Designing a minibinder against an Actinoplanes anti-sigma factor antagonist

Target sequence: MLPAHGSSGDWSEDFAVTVPFAVTKDVGNDGVARLRVTGGVDNNVSETLTALLINAIEHDDVQELVVDLTDAQFLSAAGLRCLLDARSTALRRGRGFRLQNPTVIVTQVLQVTGFAELLDPANPTT

Starting binder: SEREKFRELLRRALELARRGFPPEEVEELLREYESSFKDPKLKQKFAIAASIMRAFARGASSMYVRVGNLSVYVDNDPKSEGRDFVEALRRLLR

Folding the sequences together gives this model.
Amino acid sequence: MLPAHGSSGDWSEDFAVTVPFAVTKDVGNDGVARLRVTGGVDNNVSETLTALLINAIEHDDVQELVVDLTDAQFLSAAGLRCLLDARSTALRRGRGFRLQNPTVIVTQVLQVTGFAELLDPANPTT
Amino acid sequence: SEREKFRELLRRALELARRGFPPEEVEELLREYESSFKDPKLKQKFAIAASIMRAFARGASSMYVRVGNLSVYVDNDPKSEGRDFVEALRRLLR
Repeated sequence: MLPAHGSSGDWSEDFAVTVPFAVTKDVGNDGVARLRVTGGVDNNVSETLTALLINAIEHDDVQELVVDLTDAQFLSAAGLRCLLDARSTALRRGRGFRLQNPTVIVTQVLQVTGFAELLDPANPTT
Repeated sequence: SEREKFRELLRRALELARRGFPPEEVEELLREYESSFKDPKLKQKFAIAASIMRAFARGASSMYVRVGNLSVYVDNDPKSEGRDFVEALRRLLR
């Protein structure tokens, strides 16, 4: 029998808690590292996300970092700051940076919180 | 039982991992089991395993996954012959 839902909040909380945070990386022969973020980015994973993004930027064959937000359920303020820090690092290393597929809600949050520059592709001057 | 069904799924998934996650076989296996689990914990474990298999079948070079306080980083290294995948599942599904 499926669990009884007389207290449906318990099952809802279980489902929400069990959605994993994940980051896949694919580095193509075109010099683009594509990292796809899945789940929610909160304070517990923000340092890890920063490390994953920086590691991808430091690969010698990488000319652009693309962060794919198709499966990102939400980004906390710490998560948004991770993206800004990665963008700054990429540009310092002479590499491009861009977001791909932010949701309408993530886009609106970027606009109202002062992180709207993340919506524009960033390229090094040279 | 659903537990026995899940153990059989893992055995078949490990066989695919040893052969580098052939995309058509991964999708065929996942489709076979996608409605097999009603227990929420087994549904979650299936979803996690499926996410990893699809990512590696599509050529992802590596994956980081976190469930609660447990986290794993796994390279999609064909030379590991499924060992990295087994370890990731063991850590995620405990």

All structures and effects described here were computed by a prediction model, not measured.

1. The first variant swapped M to I at position 63, R to G at 66 and V to L at 67, all in the binder's first strand. Predicted affinity rose, and it became the parent, the best design so far and the basis for further swaps. I63 added target A22 to methionine's contact with T24, and L67 rested against target P20, which valine had only grazed. G66 gave up arginine's contacts with target N44 and V45 but kept the backbone hydrogen bonding to F21. Elsewhere, binder V65 reached target P20, and binder R58 formed a salt bridge with target D71, near the like-charged R36. Closer nonpolar packing may explain the gain, though no swap was tested alone.

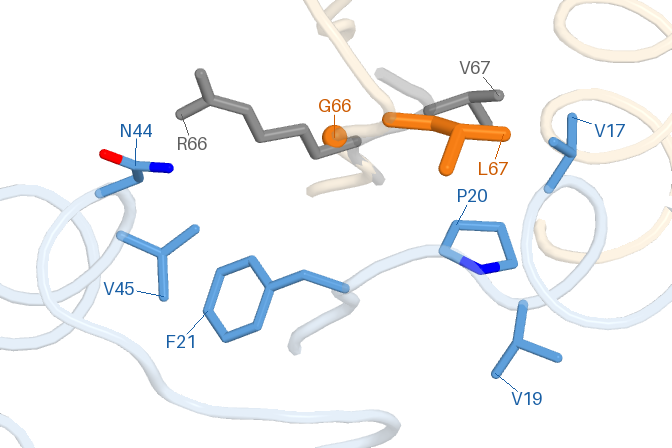
R to G at 66 and V to L at 67 near target P20, F21, N44 and V45, with old side chains gray, new ones orange and target residues blue. Each close-up shows one of several predicted models, with close polar atoms joined by dashes; the description keeps to bonds found in a majority of the models.

2. Next came E to R at position 32 in helix 2, A to L at 47 in helix 3 and A to L at 60 in a loop. This variant ranked far worse. Position 32 had no lasting target contact either way. A47 had sat against target T18 and P20, whereas leucine only brushed T18. L60 added target D26 to its T24 contact, but binder I63 lost target A22 and the R58 salt bridge disappeared. The larger side chains may have shifted the fit.

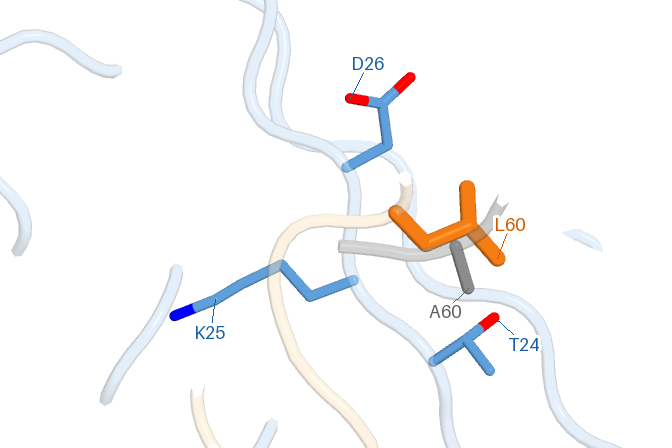
A to L at 60, beside target T24, K25 and D26.

3. A variant with A to R at position 55, A to L at 60, S to D at 62 and Y to F at 64 was far less likely to bind, by the model. It had no reliable placement on the target, so its contacts could not be read. In the parent, A55 and A60 lay by target T24, S62 paired with the backbone of target K25, and Y64 packed against target F21, T48 and L52. Phenylalanine keeps the ring, so crowding near T24 or the new charges are plausible alternatives to blaming the lost hydroxyl.

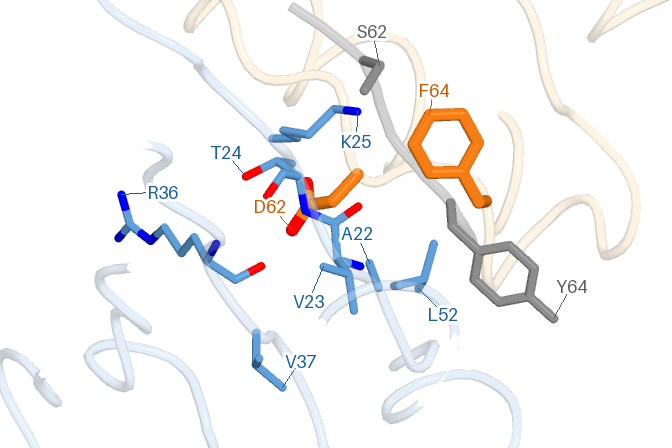
Y to F at 64 and S to D at 62, laid onto the parent's pose near target V23, K25 and L52.

4. With S to A at position 62, I to K at 63 and L to F at 67, predicted affinity fell sharply. The model could not settle on a complex. I63 had covered target A22 and T24, a small, uncharged patch probably ill suited to lysine. The ring at 67 may also have fitted target P20 less well than leucine.

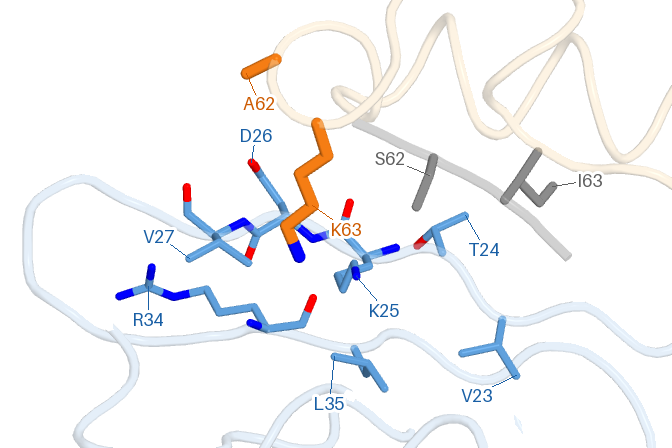
I to K at 63 and S to A at 62, laid onto the parent's pose near target T24, K25 and D26.

5. Swapping K to R at position 43 and S to T at 51, both in helix 3, left the ranking about the same, and the parent was kept. Lysine's salt bridge to target D14 vanished, while T51 lightly touched target A22 as well as P20. Either both changes mattered little or they offset each other.

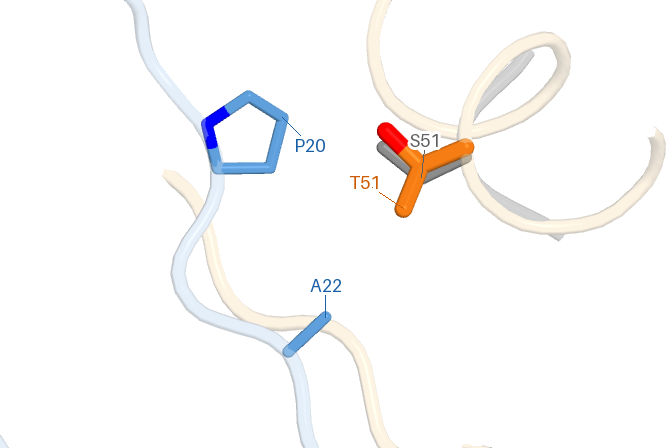
S to T at 51, beside target P20 and A22.

6. K to R at position 43 returned, with D to T at 77 and E to G at 81. Predicted affinity held about level, and the parent stayed. R43 only skimmed target D14 and F15, and the two loop positions made no stable target contact before or after. The salt bridge to D14 had now been lost twice without evident cost, suggesting it was dispensable.

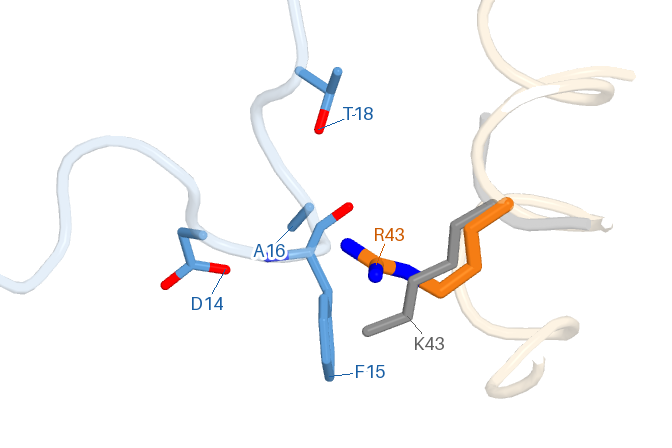
K to R at 43, near target D14, F15 and T18.

7. The first strand received I to F at position 63, V to L at 65, G to D at 66 and L to V at 67. The variant ranked far worse, and its position on the target was uncertain. The parent's I63, V65 and L67 had together covered target P20, A22 and T24. Extra bulk at 63 and 65, or a carboxylate near target F21, could have disturbed the pairing of the two strands.

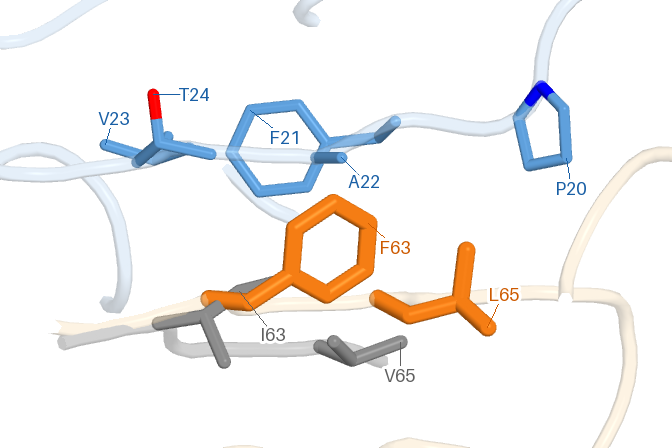
I to F at 63 and V to L at 65, along target P20 to T24.

8. After A to Y at position 47, I to Q at 52 and A to V at 60, binding was far less likely, by the model. No dependable complex emerged. Both alanines had lain against the target, A47 at T18 and P20 and A60 at T24, perhaps with little room to spare. I52 had no regular target contact, so any effect of glutamine there may have come through the binder's own fold.

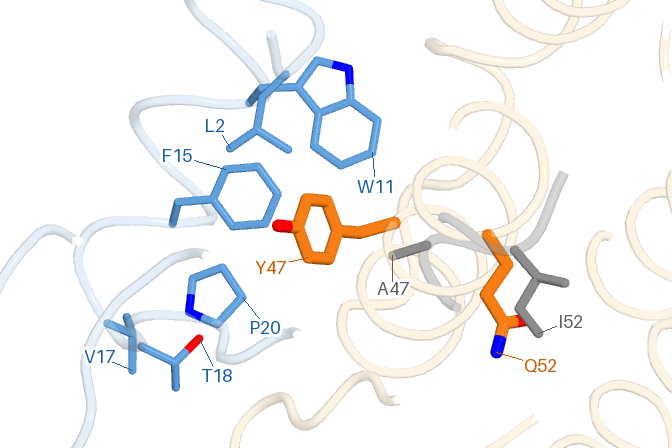
A to Y at 47 and I to Q at 52, with target F15, V17, T18 and P20.

9. This variant combined S to I at position 51, I to F at 63, V to G at 65 and L to V at 67. Predicted affinity dropped steeply, leaving no trustworthy pose. Glycine removed the side chain that had met target P20 and A22, and it generally destabilizes strands. However, the swaps at 63 and 67 were shared with variant 7 and could underlie both losses.

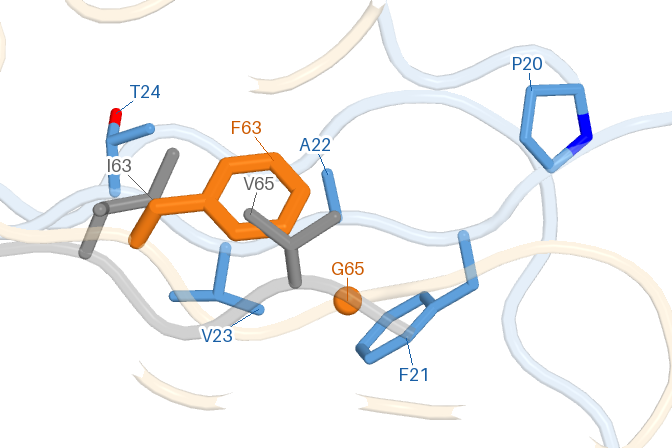
I to F at 63 and V to G at 65, opposite target P20, A22 and T24.

10. Two swaps followed, S to D at position 61 and S to N at 80. The variant ranked better and became the parent. At the start of the first strand, D61 kept serine's backbone pairing with target K25, packed against target D26 and added a hydrogen bond to the backbone of target V27. A carboxylate is a good acceptor for a backbone NH. Loop position 80 stayed out of steady contact, making D61 the likelier contributor. The gain came despite the loss of binder R58's salt bridge.

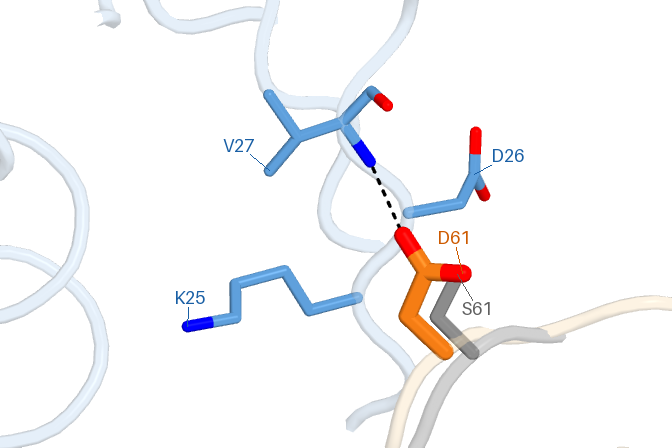
S to D at 61, beside target K25, D26 and V27.

11. With K to F at position 38, R to V at 58, I to T at 63 and Y to H at 64, predicted affinity fell. T63 gained a hydrogen bond to target T24, and H64 retained tyrosine's partners, target F21, T48 and L52. V58 no longer placed a positive charge near target R36, binder A60 lost target T24, and position 38 remained off the interface. The more polar residues at 63 and 64 may have suited these largely nonpolar patches less well.

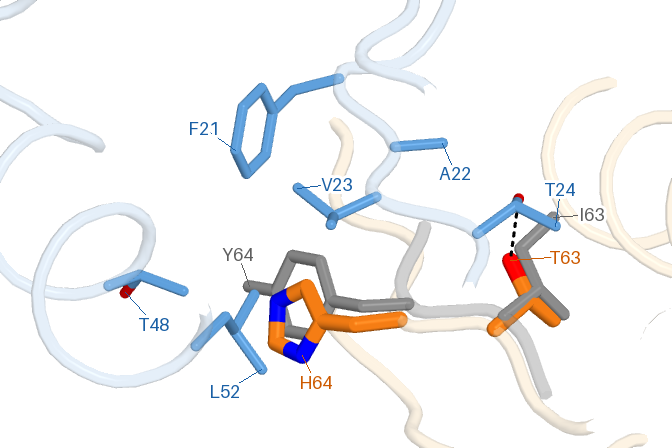
Y to H at 64 and I to T at 63, with target F21, T24, T48 and L52.

12. D to S at position 61 and L to A at 67 made the binder far less likely to bind, by the model. S61 hydrogen-bonded to target D26 but lost the bond to V27. Leucine had packed against target T18 and P20, while alanine scarcely reached P20. The loss exceeded the gain in variant 10, suggesting that shortening 67 added to the cost of reverting 61.

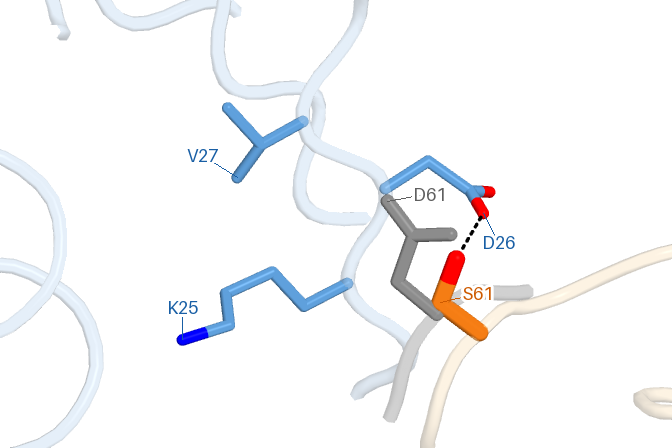
D to S at 61, with target K25, D26 and V27.

13. The swaps here were A to S at position 47, D to E at 61, I to L at 63 and L to F at 67. They ranked far worse, with no reliable binding arrangement. Each was chemically modest, but all altered residues that touched the target. Glutamate may have been too long to repeat D61's bond to target V27, and the others may have upset the packing at target P20 and T24.

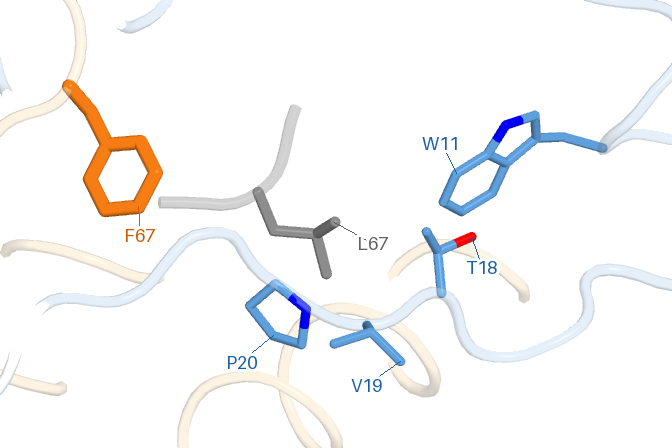
L to F at 67, laid onto the parent's pose near target T18, V19 and P20.

14. Predicted affinity was next compared for K to S at position 38 and S to Q at 51, and it fell. Serine 51 had just grazed target P20, whereas glutamine packed against it and hydrogen-bonded to its backbone. Binder R58 also regained its salt bridge, and loop position 38 still had no stable contact. These contacts did not explain the decline.

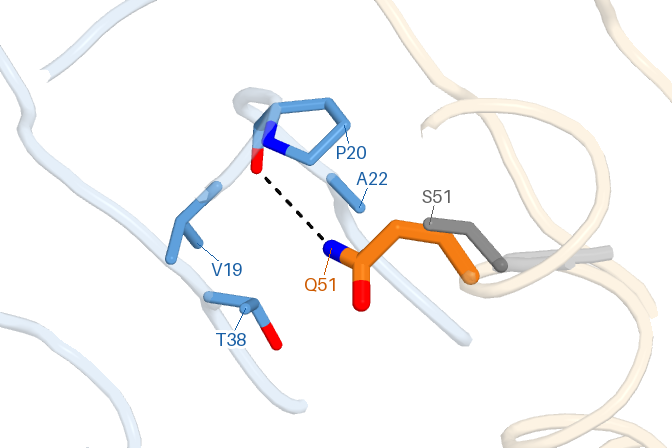
S to Q at 51, near target V19, P20 and A22.

15. A variant carrying K to L at position 38, P to A at 40, S to F at 62 and Y to D at 64 ranked far worse. The model found no convincing placement. Positions 38 and 40 had been off the interface, and S62 had bonded to target K25 through its backbone. Replacing the ring that lay on target F21, T48 and L52 with a small charged group was the most obvious suspect, though it was not isolated.

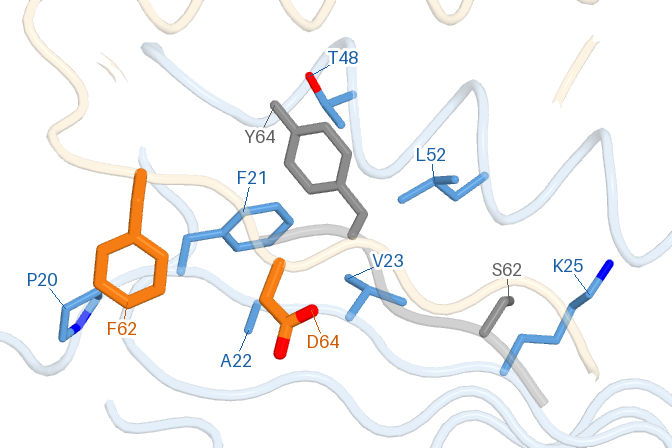
Y to D at 64 and S to F at 62, with target F21, K25, T48 and L52.

16. L to A at position 16, Q to K at 44, V to L at 72 and D to T at 77 were tried together. The variant was more likely to bind, by the model, and became the parent. None of the old residues had held a target contact in the previous parent. Of the new ones, only K44 in helix 3 touched the target, faintly, at V17. Binder R58 recovered its bridge to target D71, but that had also happened in variant 14, so the contacts left the gain largely unexplained.

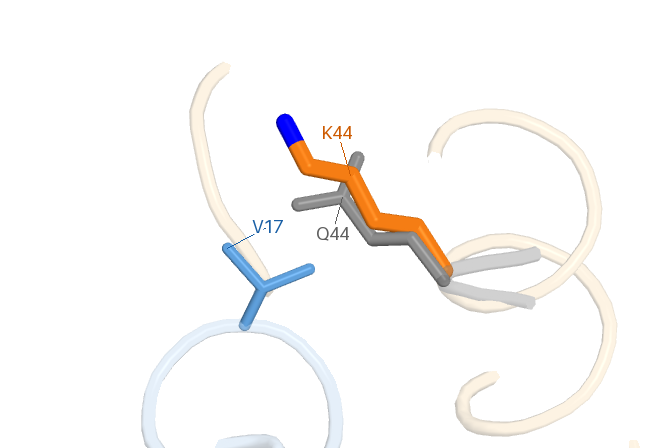
Q to K at 44, beside target V17.

17. With A to F at position 47, A to L at 60 and S to Q at 62, predicted affinity fell a long way. No well-defined complex remained. As in variant 8, both alanines that had rested on the target, at P20 and T24, were enlarged, so crowding was again a plausible cause.

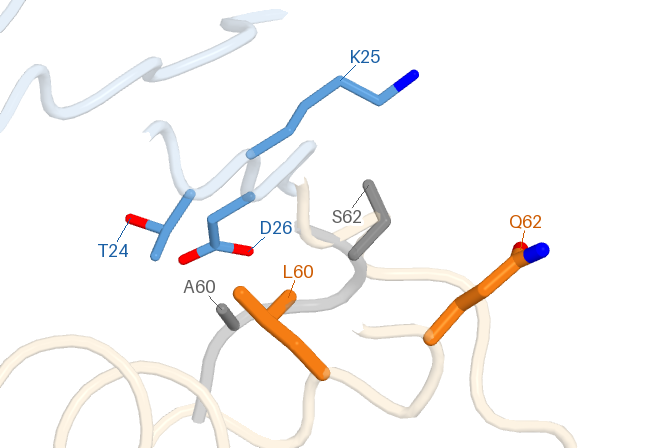
A to L at 60 and S to Q at 62, near target T24, K25 and D26.

Variant 16 was the best design overall. It ranked far better than the start and had a confidently predicted interface. It carried A16, K44, D61, I63, G66, L67, L72, T77 and N80, from variants 1, 10 and 16.

Final binder: SEREKFRELLRRALEAARRGFPPEEVEELLREYESSFKDPKLKKKFAIAASIMRAFARGADSIYVGLGNLSLYVDNTPKNEGRDFVEALRRLLR

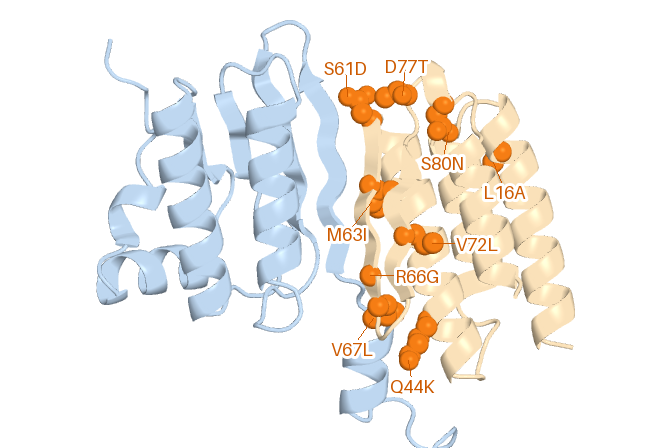
The whole final complex, with the target pale blue, the binder pale orange and side chains that differ from the start as orange spheres.

The predictions favor a binder strand that pairs with the target's strand, with backbone hydrogen bonds from binder positions 61 and 62 to target K25, 64 to V23 and 66 to F21. They favor aspartate at 61 to reach the backbone of target V27, and tyrosine at 64 to cover target F21, T48 and L52. Medium-sized aliphatic residues suit the remaining surface: I63 on target A22 and T24, V65 on P20 and A22, and L67 on V17, T18 and P20. The preferred flanking residues are small, with alanine at 47 and 60, serine at 62 and glycine tolerated at 66. The salt bridge from binder R58 to target D71 appears optional.

The predictions disfavor bulk at 47 and 60, polar or aromatic residues at 63, a small charged residue at 64, and either shortening 67 or giving it a ring. Because swaps always came in groups, these preferences are inferences, and an extra hydrogen bond did not by itself ensure higher predicted affinity.